User: A loop tyrosine on my target, a DUF4180 domain-containing protein from Bacteroidota, sits among several side chains of a nanobody.
Target: MKEKTIISHKNDGLTFLEIRSEEQFINNVQDVPDLFGELYGQYYDGIILYERNITPDFFDLQTKLAGEILQKFSNYRIRLVIVGDWSKYTSRSLEAFICESNRGKTVNFSSSPTEALELLSRIN
Starting nanobody: EVQLVESGGGLVQPGRSLTLSCAASGFTLEYSMSGWYRQAPGKQRELVAAIVDRSTNYADSVKGRFTISRDNAKNSIYLQMNSLRPEDTALYYCAARLGGSEAPYWGQGTQVTVSS

Structure prediction before any mutation:
Amino acid sequence: MKEKTIISHKNDGLTFLEIRSEEQFINNVQDVPDLFGELYGQYYDGIILYERNITPDFFDLQTKLAGEILQKFSNYRIRLVIVGDWSKYTSRSLEAFICESNRGKTVNFSSSPTEALELLSRIN
Amino acid sequence: EVQLVESGGGLVQPGRSLTLSCAASGFTLEYSMSGWYRQAPGKQRELVAAIVDRSTNYADSVKGRFTISRDNAKNSIYLQMNSLRPEDTALYYCAARLGGSEAPYWGQGTQVTVSS
């Protein structure tokens, strides 16, 4: 089943994997290490995912899914940037969460693939 | 310091089984990408089996015969090798890496010889 296209971006010794899919494939916390298993054998500094590939429950902080997923990326030492349109979310708690995440380096939210690549490159 | 120590290799007859063990120290295997590789004389090292959390991957040549597992309490991974064949003869290495970009740590290897 070919539901994902993986595009490798290499820049000055850094490798970023952009995952393109029309499907929602991050639906629960276990889907994160399952994705890492699908990528076994590849070397990368970070992953770029799109908002459409992640369950809307992620963006409902009452589910605690966002925190749990971010913890998985932290535990495995893999950076993530999620590309999407963040202006459509009006929840104050979600806006604060996105702002706080963007102050760190583990998971960032960006508006474009170009911005995502720039964010990932800065951790060097 | 990170160390990986393999054990369980030996000489066995075709059709028999062996269990390889790899104990890790200096880091926790639970959050690693780890697995088993093998190298036969004159050949390149090849992946045999890998484990990330609960996800496992196998080389086609060993699917259905070999099983990788992890025991977090013992900080160890195992390779159960069933229905061994002469072509499974190789030096078997444990490998693990932390994060997606780090080079693997390697054990020194344990020899498996399948011969009548």
């Amino acid at each position: 089943m070919k539901e994902k296209t993986i595009i490798s971006h290499k820049n000055d010794g850094l490798t970023f994997l952009e995952i393109r899919s029309e499907e929602q494939f991050i639906n629960n916390v276990q889907d994160v290490p399952d994705l890492f298993g699908e990528l076994y054998g590849q070397y990368y500094d970070g992953i770029i995912l799109y908002e459409r590939n992640i369950t809307p429950d992620f963006f409902d902080l009452q589910t605690k899914l966002a925190g749990e997923i971010l913890q998985k990326f932290s535990n495995y030492r893999i950076r993530l940037v999620i590309v999407g349109d963040w202006s459509k979310y009006t929840s104050r708690s979600l806006e604060a969460f996105i702002c706080e995440s963007n102050r760190g380096k583990t998971v960032n939210f960006s508006s474009s693939p170009t911005e995502a690549l720039e964010l990932l490159s800065r951790i060097n | 310091e990170v160390q990986l120590v393999e054990s369980g290799g030996g000489l066995v007859q075709p059709g028999r089984s062996l269990t390889l063990s790899c104990a890790a120290s200096g880091f926790t295997l639970e959050y690693s990408m780890s697995g088993w590789y093998r190298q036969a004389p004159g050949k390149q090292r090849e992946l045999v089996a890998a484990i990330v959390d609960r996800s496992t991957n196998y080389a086609d040549s060993v699917k259905g015969r070999f099983t990788i597992s992890r025991d977090n309490a013992k900080n160890s991974i195992y390779l159960q090798m069933n229905s061994l064949r002469p072509e499974d003869t190789a030096l078997y290495y444990c490998a693990a890496r932390l994060g997606g970009s780090e080079a693997p740590y390697w054990g020194q290897g344990t020899q498996v010889t399948v011969s009548s």

Expert: That is target Y40, surrounded by binder M33, Y37, L47 and A50, numbering each chain sequentially. Every structure and binding outcome discussed here is computed, not measured.

User: Would E30D, D53E and S101R in the binder help or hurt?

Expert: Help, by prediction, so this variant becomes the reference. In CDR2, the longer E53 trades a hydrogen bond to target Q30 for one to Y76 and a salt bridge with K72. In CDR3, R101 forms a salt bridge with target D45, while CDR1 position 30 loses its backbone bond to target Y76. The new charge pairs plausibly outweigh the losses.

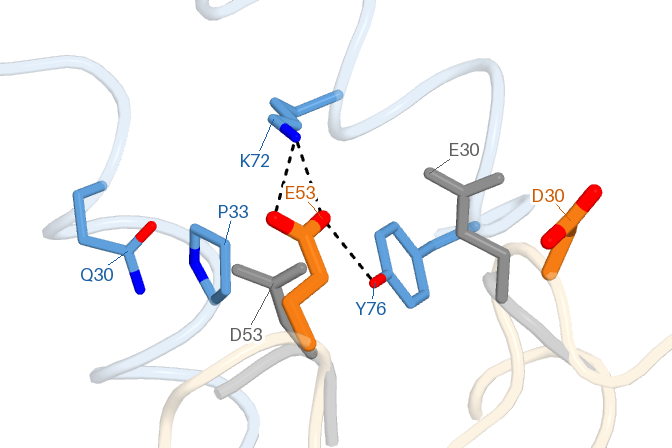
D53E and E30D near target Q30, K72 and Y76, with old side chains gray, new ones orange and target residues blue. Here and below, any dashes link polar atoms that lie close in one sampled model; the description keeps to bonds found in a majority of the models.

User: How would a binder carrying M33V and G99Q fare?

Expert: Likely worse than the reference. V33 still meets target Y40 and Q99 rests against target R77, but binder G100 loses its backbone bond to target Y44. CDR3 may need glycine's flexibility at 99.

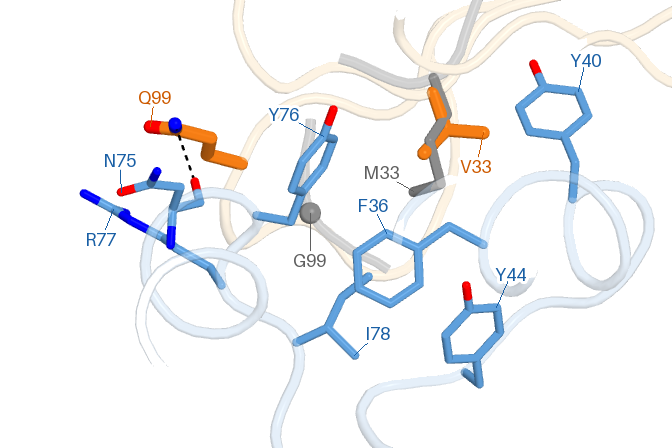
M33V and G99Q near target Y40, Y76 and R77.

User: Are Y31D, S34T and N57Y expected to increase affinity?

Expert: No; a decrease is expected. Position 31 loses its hydrogen bond to target N75 and its packing against Y76. Y57 bonds to the target backbone at D34 instead of G37, and binder T34 remains peripheral.

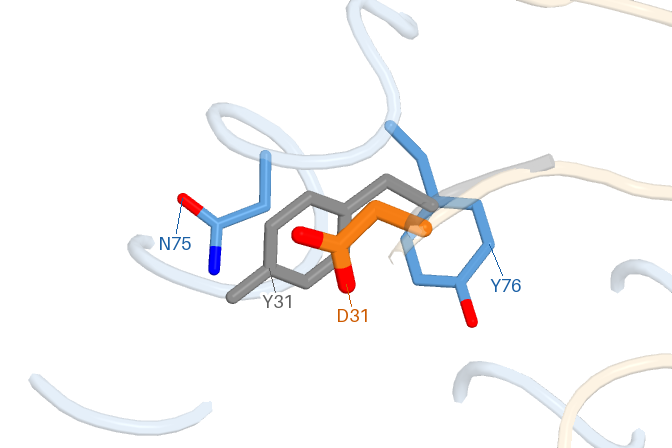
Y31D beside target N75 and Y76.

User: Describe how the Y31F, E53D, R97K variant binds.

Expert: More weakly than the reference, as modelled. F31 lacks the hydroxyl to bond with target N75, the shorter D53 no longer reaches target K72 or Y76, and K97 loses contact with target Y40. Any of these could contribute.

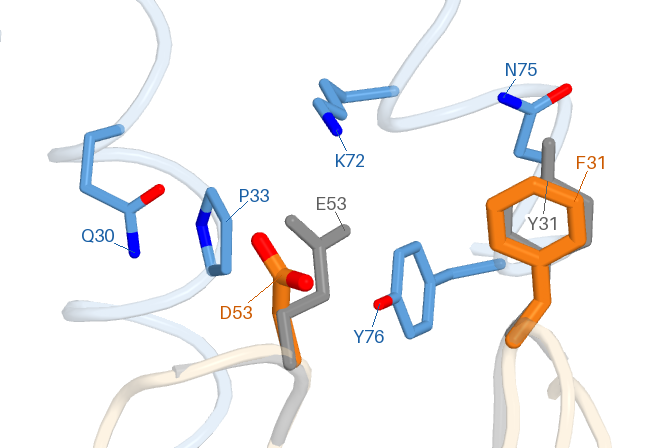
E53D and Y31F near target K72, N75 and Y76.

User: What is the expected outcome of R54K, S55G and L98I?

Expert: Probably diminished binding. CDR2 gives up a hydrogen bond to target Q30 and packing against target D34. A new backbone bond from I98 to target R77 apparently fails to compensate.

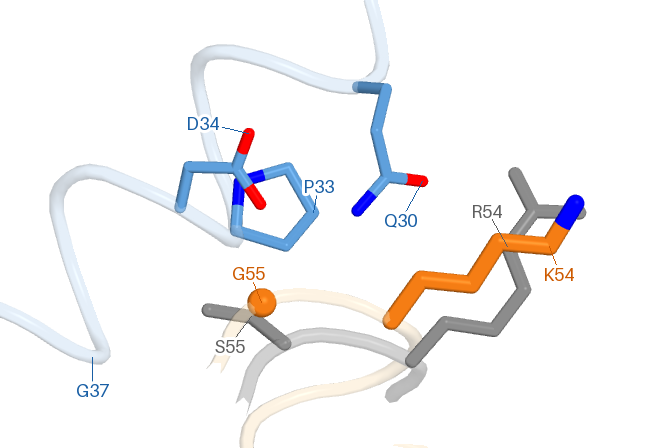
S55G and R54K near target Q30 and D34.

User: Give a verdict on Y31D, N57F and E102P: tighter, looser or the same?

Expert: Far looser, the prediction says. D31 largely leaves target N75 and Y76, and F57 cannot hydrogen-bond to target G37. Proline may also distort CDR3, whose bonds to the target backbone rearrange.

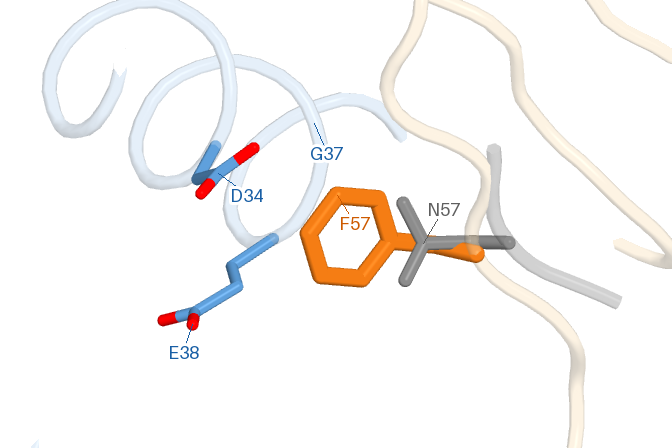
N57F beside target D34, G37 and E38.

User: Would Y31D, M33I and A103G help or hurt?

Expert: They are predicted to hurt. I33 adds contact with target F36 and Y76, but the ring at 31 is gone, as are hydrogen bonds to target G37 and Y44. Position 103 only grazes the target either way.

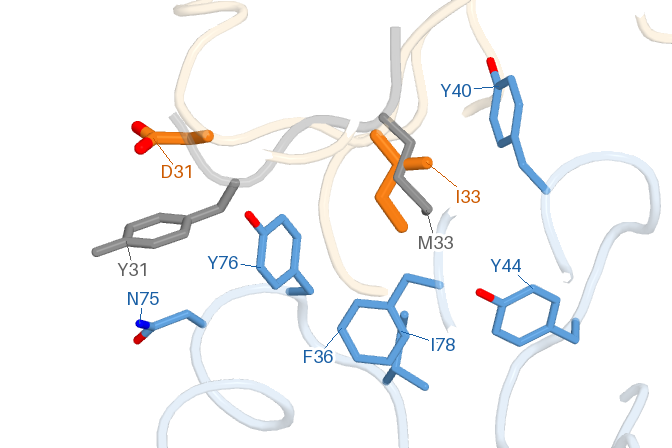
M33I and Y31D near target F36, Y40 and Y76.

User: How would Y31F, G100P and P104L fare?

Expert: Likely worse than the reference. Proline has no amide hydrogen and restricts the backbone, which may explain position 100's lost bond to target Y44. L104 leaves target Y43, and F31 drops the bond to target N75.

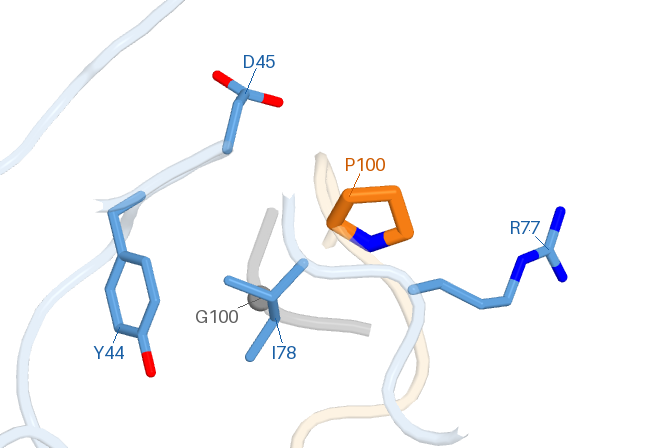
G100P near target Y44 and R77.

User: Should Y31N and E53Y increase affinity?

Expert: No; a decrease is expected. N31 hardly reaches target N75 and Y76. Y53 still lies against target P33, but loses Y76 and has no charge to pair with K72.

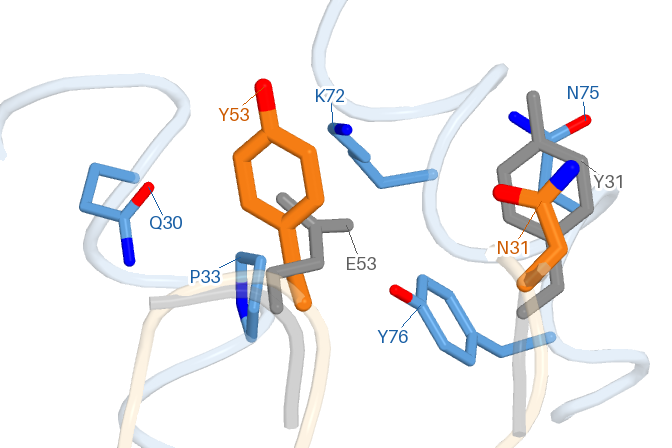
E53Y and Y31N near target P33, K72 and Y76.

User: Describe how the S34D, A103G variant binds.

Expert: More tightly in the model, making it the new reference. Neither position makes much contact, so direct interactions don't explain the gain. Nearby, binder M33 gains packing against target Y76 and binder L98 a backbone bond to target R77, while binder G100 releases target Y44.

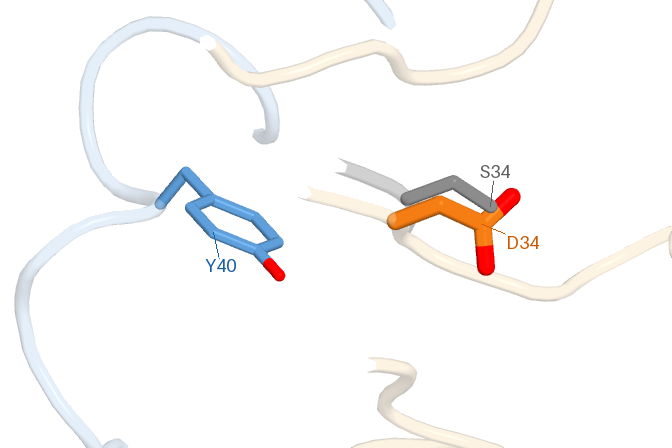
S34D near target Y40.

User: What is the expected outcome of E53D and R97N?

Expert: Probably unchanged binding, so the reference stays. D53 loses target K72 and Y76, and N97 loses the bonds to the target backbone at Q42 and Y44. The contacts don't explain why this is tolerated.

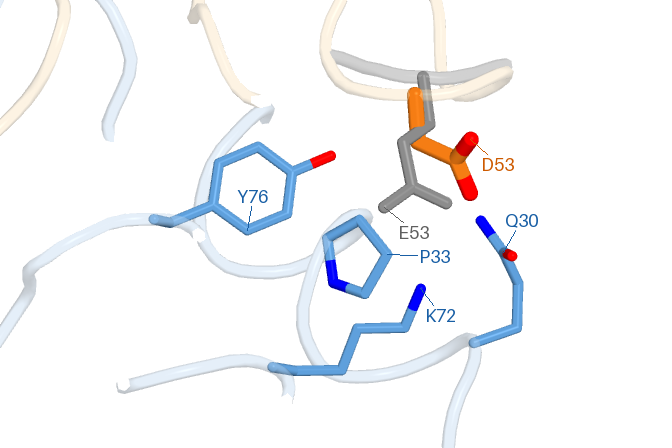
E53D near target P33, K72 and Y76.

User: Tighter, looser or the same with R54K, S55W and R97P?

Expert: About the same, as computed, and the changes are not kept. The pose shifts: W55 lies against target D34 and G37, and P97's backbone bonds to target Y43. New CDR3 backbone bonds may offset lost contacts with target Y40.

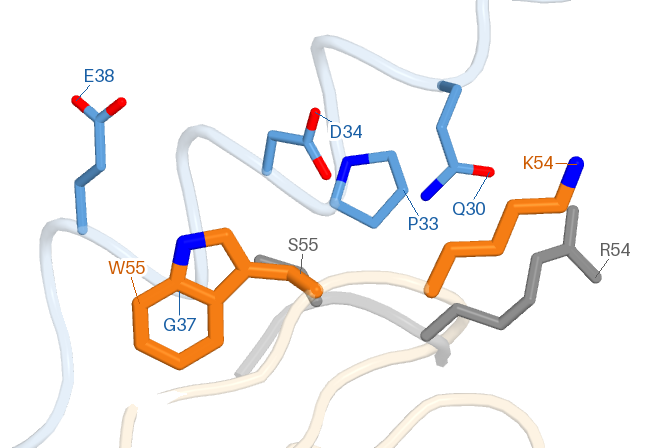
S55W and R54K near target Q30, D34 and G37.

User: Would V52A and G100R help or hurt?

Expert: Hurt badly, by prediction. The smaller A52 loses target F36 and Y76. R100 pairs with target D45, but forfeits backbone bonds to target Y76 and R77 and approaches the target's positive R79. Lost packing and repulsion could both matter.

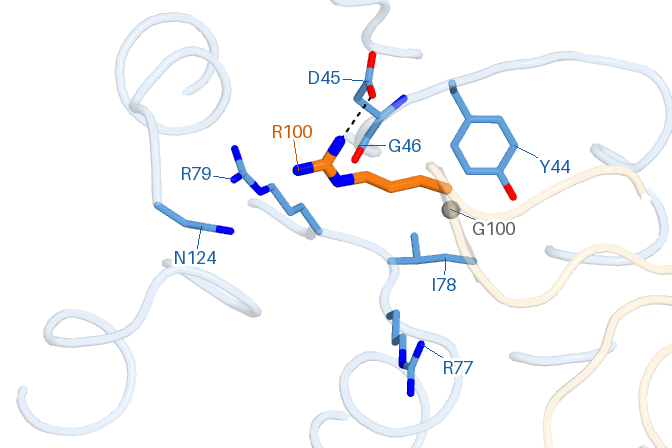
G100R near target D45, R77 and R79.

User: How would a binder with D34S, E53D and R97D fare?

Expert: Likely worse than the reference. D53 again falls short of target K72 and Y76, and D97 makes no lasting contact. Since E53D is tolerated alongside R97N, the cost may come from negative charge at 97 or from restoring serine at binder position 34.

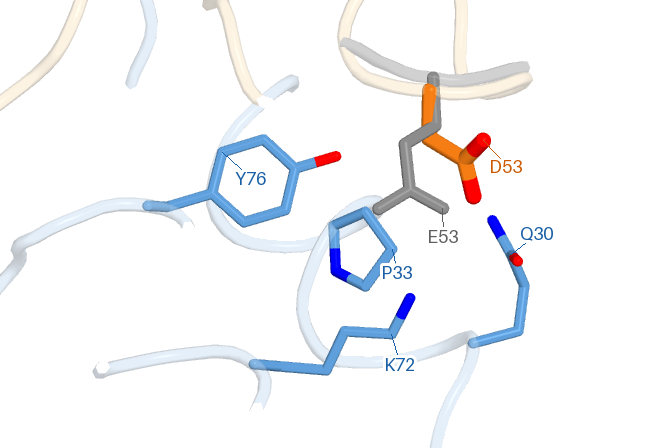
E53D near target Q30, P33, K72 and Y76.

User: Are S55V and G99R expected to increase affinity?

Expert: No; a large decrease is expected. V55 cannot make serine's hydrogen bond to target D34. R99 brings positive charge beside target R77, which loses its links to binder L98 and E102. Replacing glycine may also strain the loop.

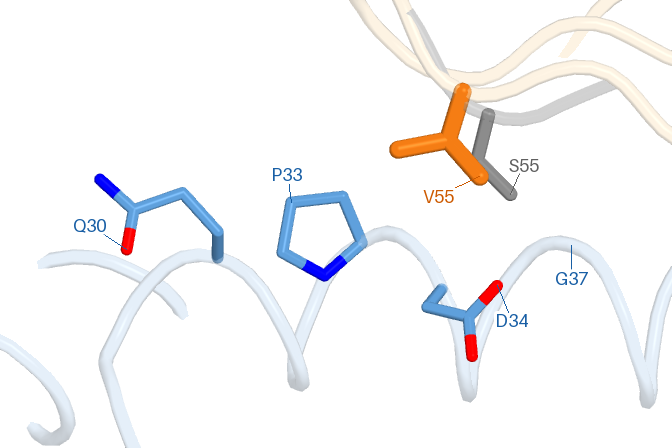
S55V near target P33 and D34.

User: Describe how the D34F, G35W, R97Q variant binds.

Expert: Far more weakly than the reference, as modelled. Target Y40 loses its bond to the binder backbone at 35 and its packing with binder M33 and Y37, suggesting that the added bulk disrupts its pocket. Q97 rests against target Y43 but gives up arginine's hydrogen bonds.

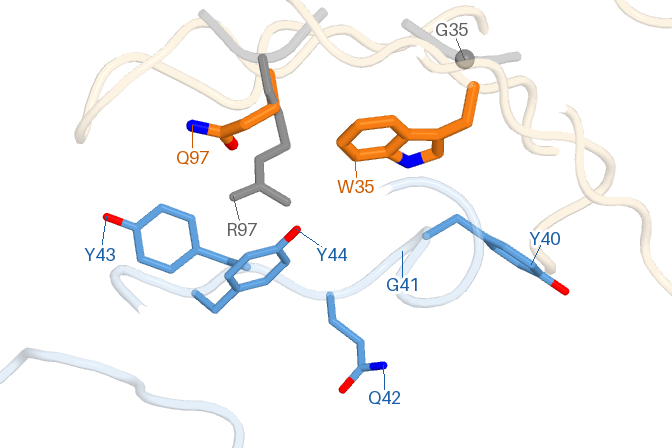
R97Q and G35W near target Y40, G41 and Y43.

User: What is the expected outcome of Y31F, M33I and E53D?

Expert: Diminished binding is predicted. Each change removes something: F31 loses the bond to target N75, the branched I33 misses target F36 and I78, and D53 lets go of target K72 and Y76.

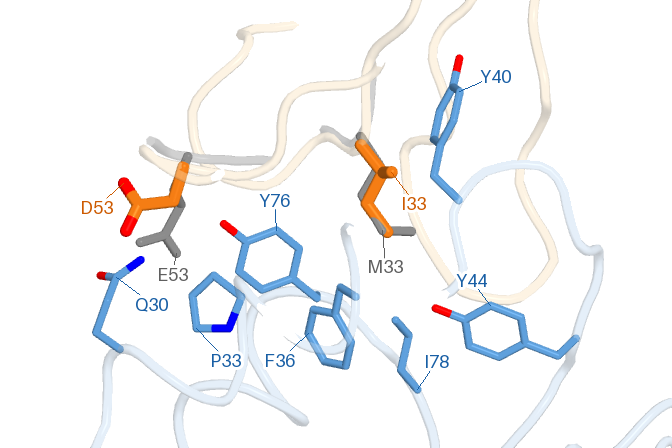
M33I and E53D near target F36, Y40, Y76 and I78.

User: Give a verdict on R54E, R97W and E102R.

Expert: Tighter, as computed, so this becomes the reference. W97 exchanges hydrogen bonds to the target backbone for packing against target Y43, Y44 and I78, and binder Y37 gains a hydrogen bond to Y43. E54 only brushes target Q30. R102 lies against target R77, replacing a salt bridge with like charges. The aromatic packing plausibly outweighs that repulsion, though no variant isolates it.

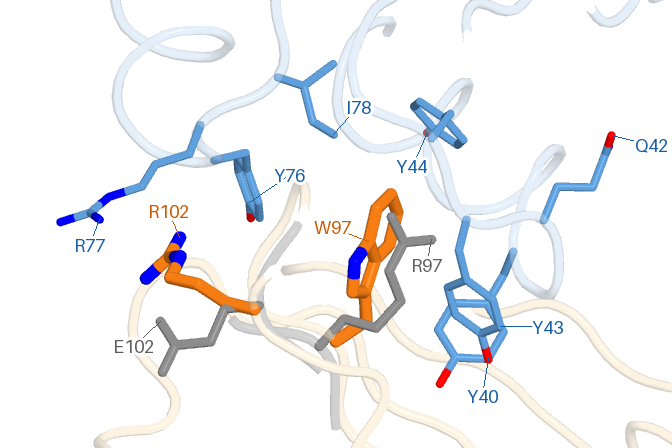
R97W and E102R near target Y43, Y44, R77 and I78.

User: Would D34S, E54S and W97D help or hurt?

Expert: Hurt, by prediction. D97 loses all of tryptophan's packing, and target Y43 also parts from binder Y37 and P104. Binder positions 34 and 54 make little contact either way, so the missing ring is the most visible cause, though perhaps not the only one.

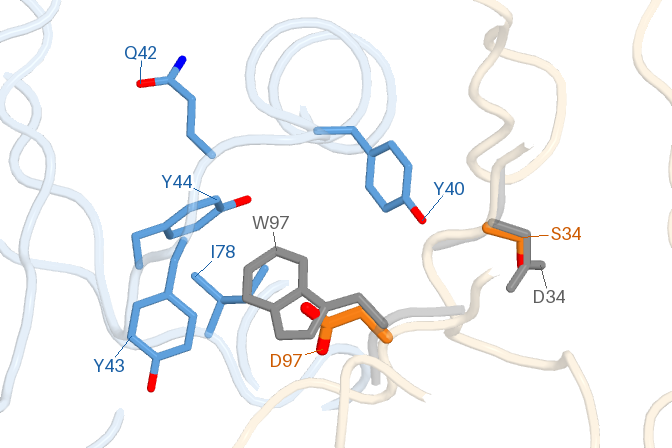
W97D and D34S near target Y40, Y43, Y44 and I78.

User: Which design comes out best overall?

Expert: The one carrying E30D, S34D, D53E, R54E, R97W, S101R, E102R and A103G. It is predicted to bind far better than the starting nanobody, with a confidently modelled interface.
Final nanobody: EVQLVESGGGLVQPGRSLTLSCAASGFTLDYSMDGWYRQAPGKQRELVAAIVEESTNYADSVKGRFTISRDNAKNSIYLQMNSLRPEDTALYYCAAWLGGRRGPYWGQGTQVTVSS

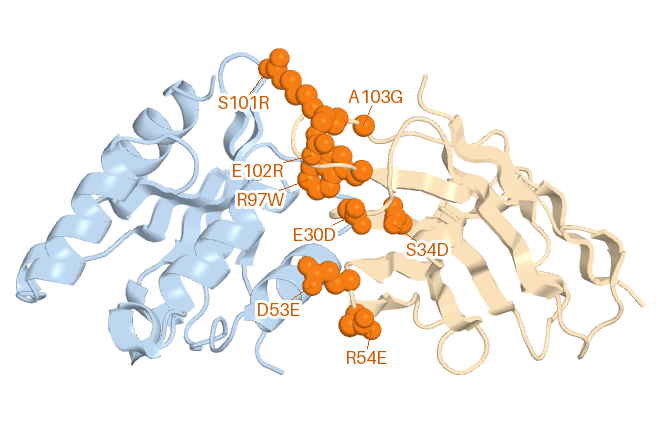
The final complex, with the target pale blue, the binder pale orange and side chains that differ from the start as orange spheres.

User: What does this target want from a binder?

Expert: The predictions favor a pocket for target Y40, lined by binder M33, Y37, L47 and A50, with glycine at 35 leaving room. Around target Y76, they favor tyrosine at 31, whose hydroxyl reaches target N75, hydrophobic M33 and V52, and a glutamate at 53 long enough to meet target K72, although aspartate is tolerated in one variant.

Small polar S55 and N57 supply hydrogen bonds to the target helix at D34 and G37. In CDR3, a large aromatic at 97 appears to suit target Y43, Y44 and I78. Aspartate at binder 34 accompanies better predictions without an evident direct role.

The variants suggest avoiding bulk at binder 34 and 35, removing the ring or hydroxyl at 31, shrinking V52, and replacing the glycines at 99 and 100, especially with arginine near target R77 and R79. Because the changes come in groups, each preference remains an inference.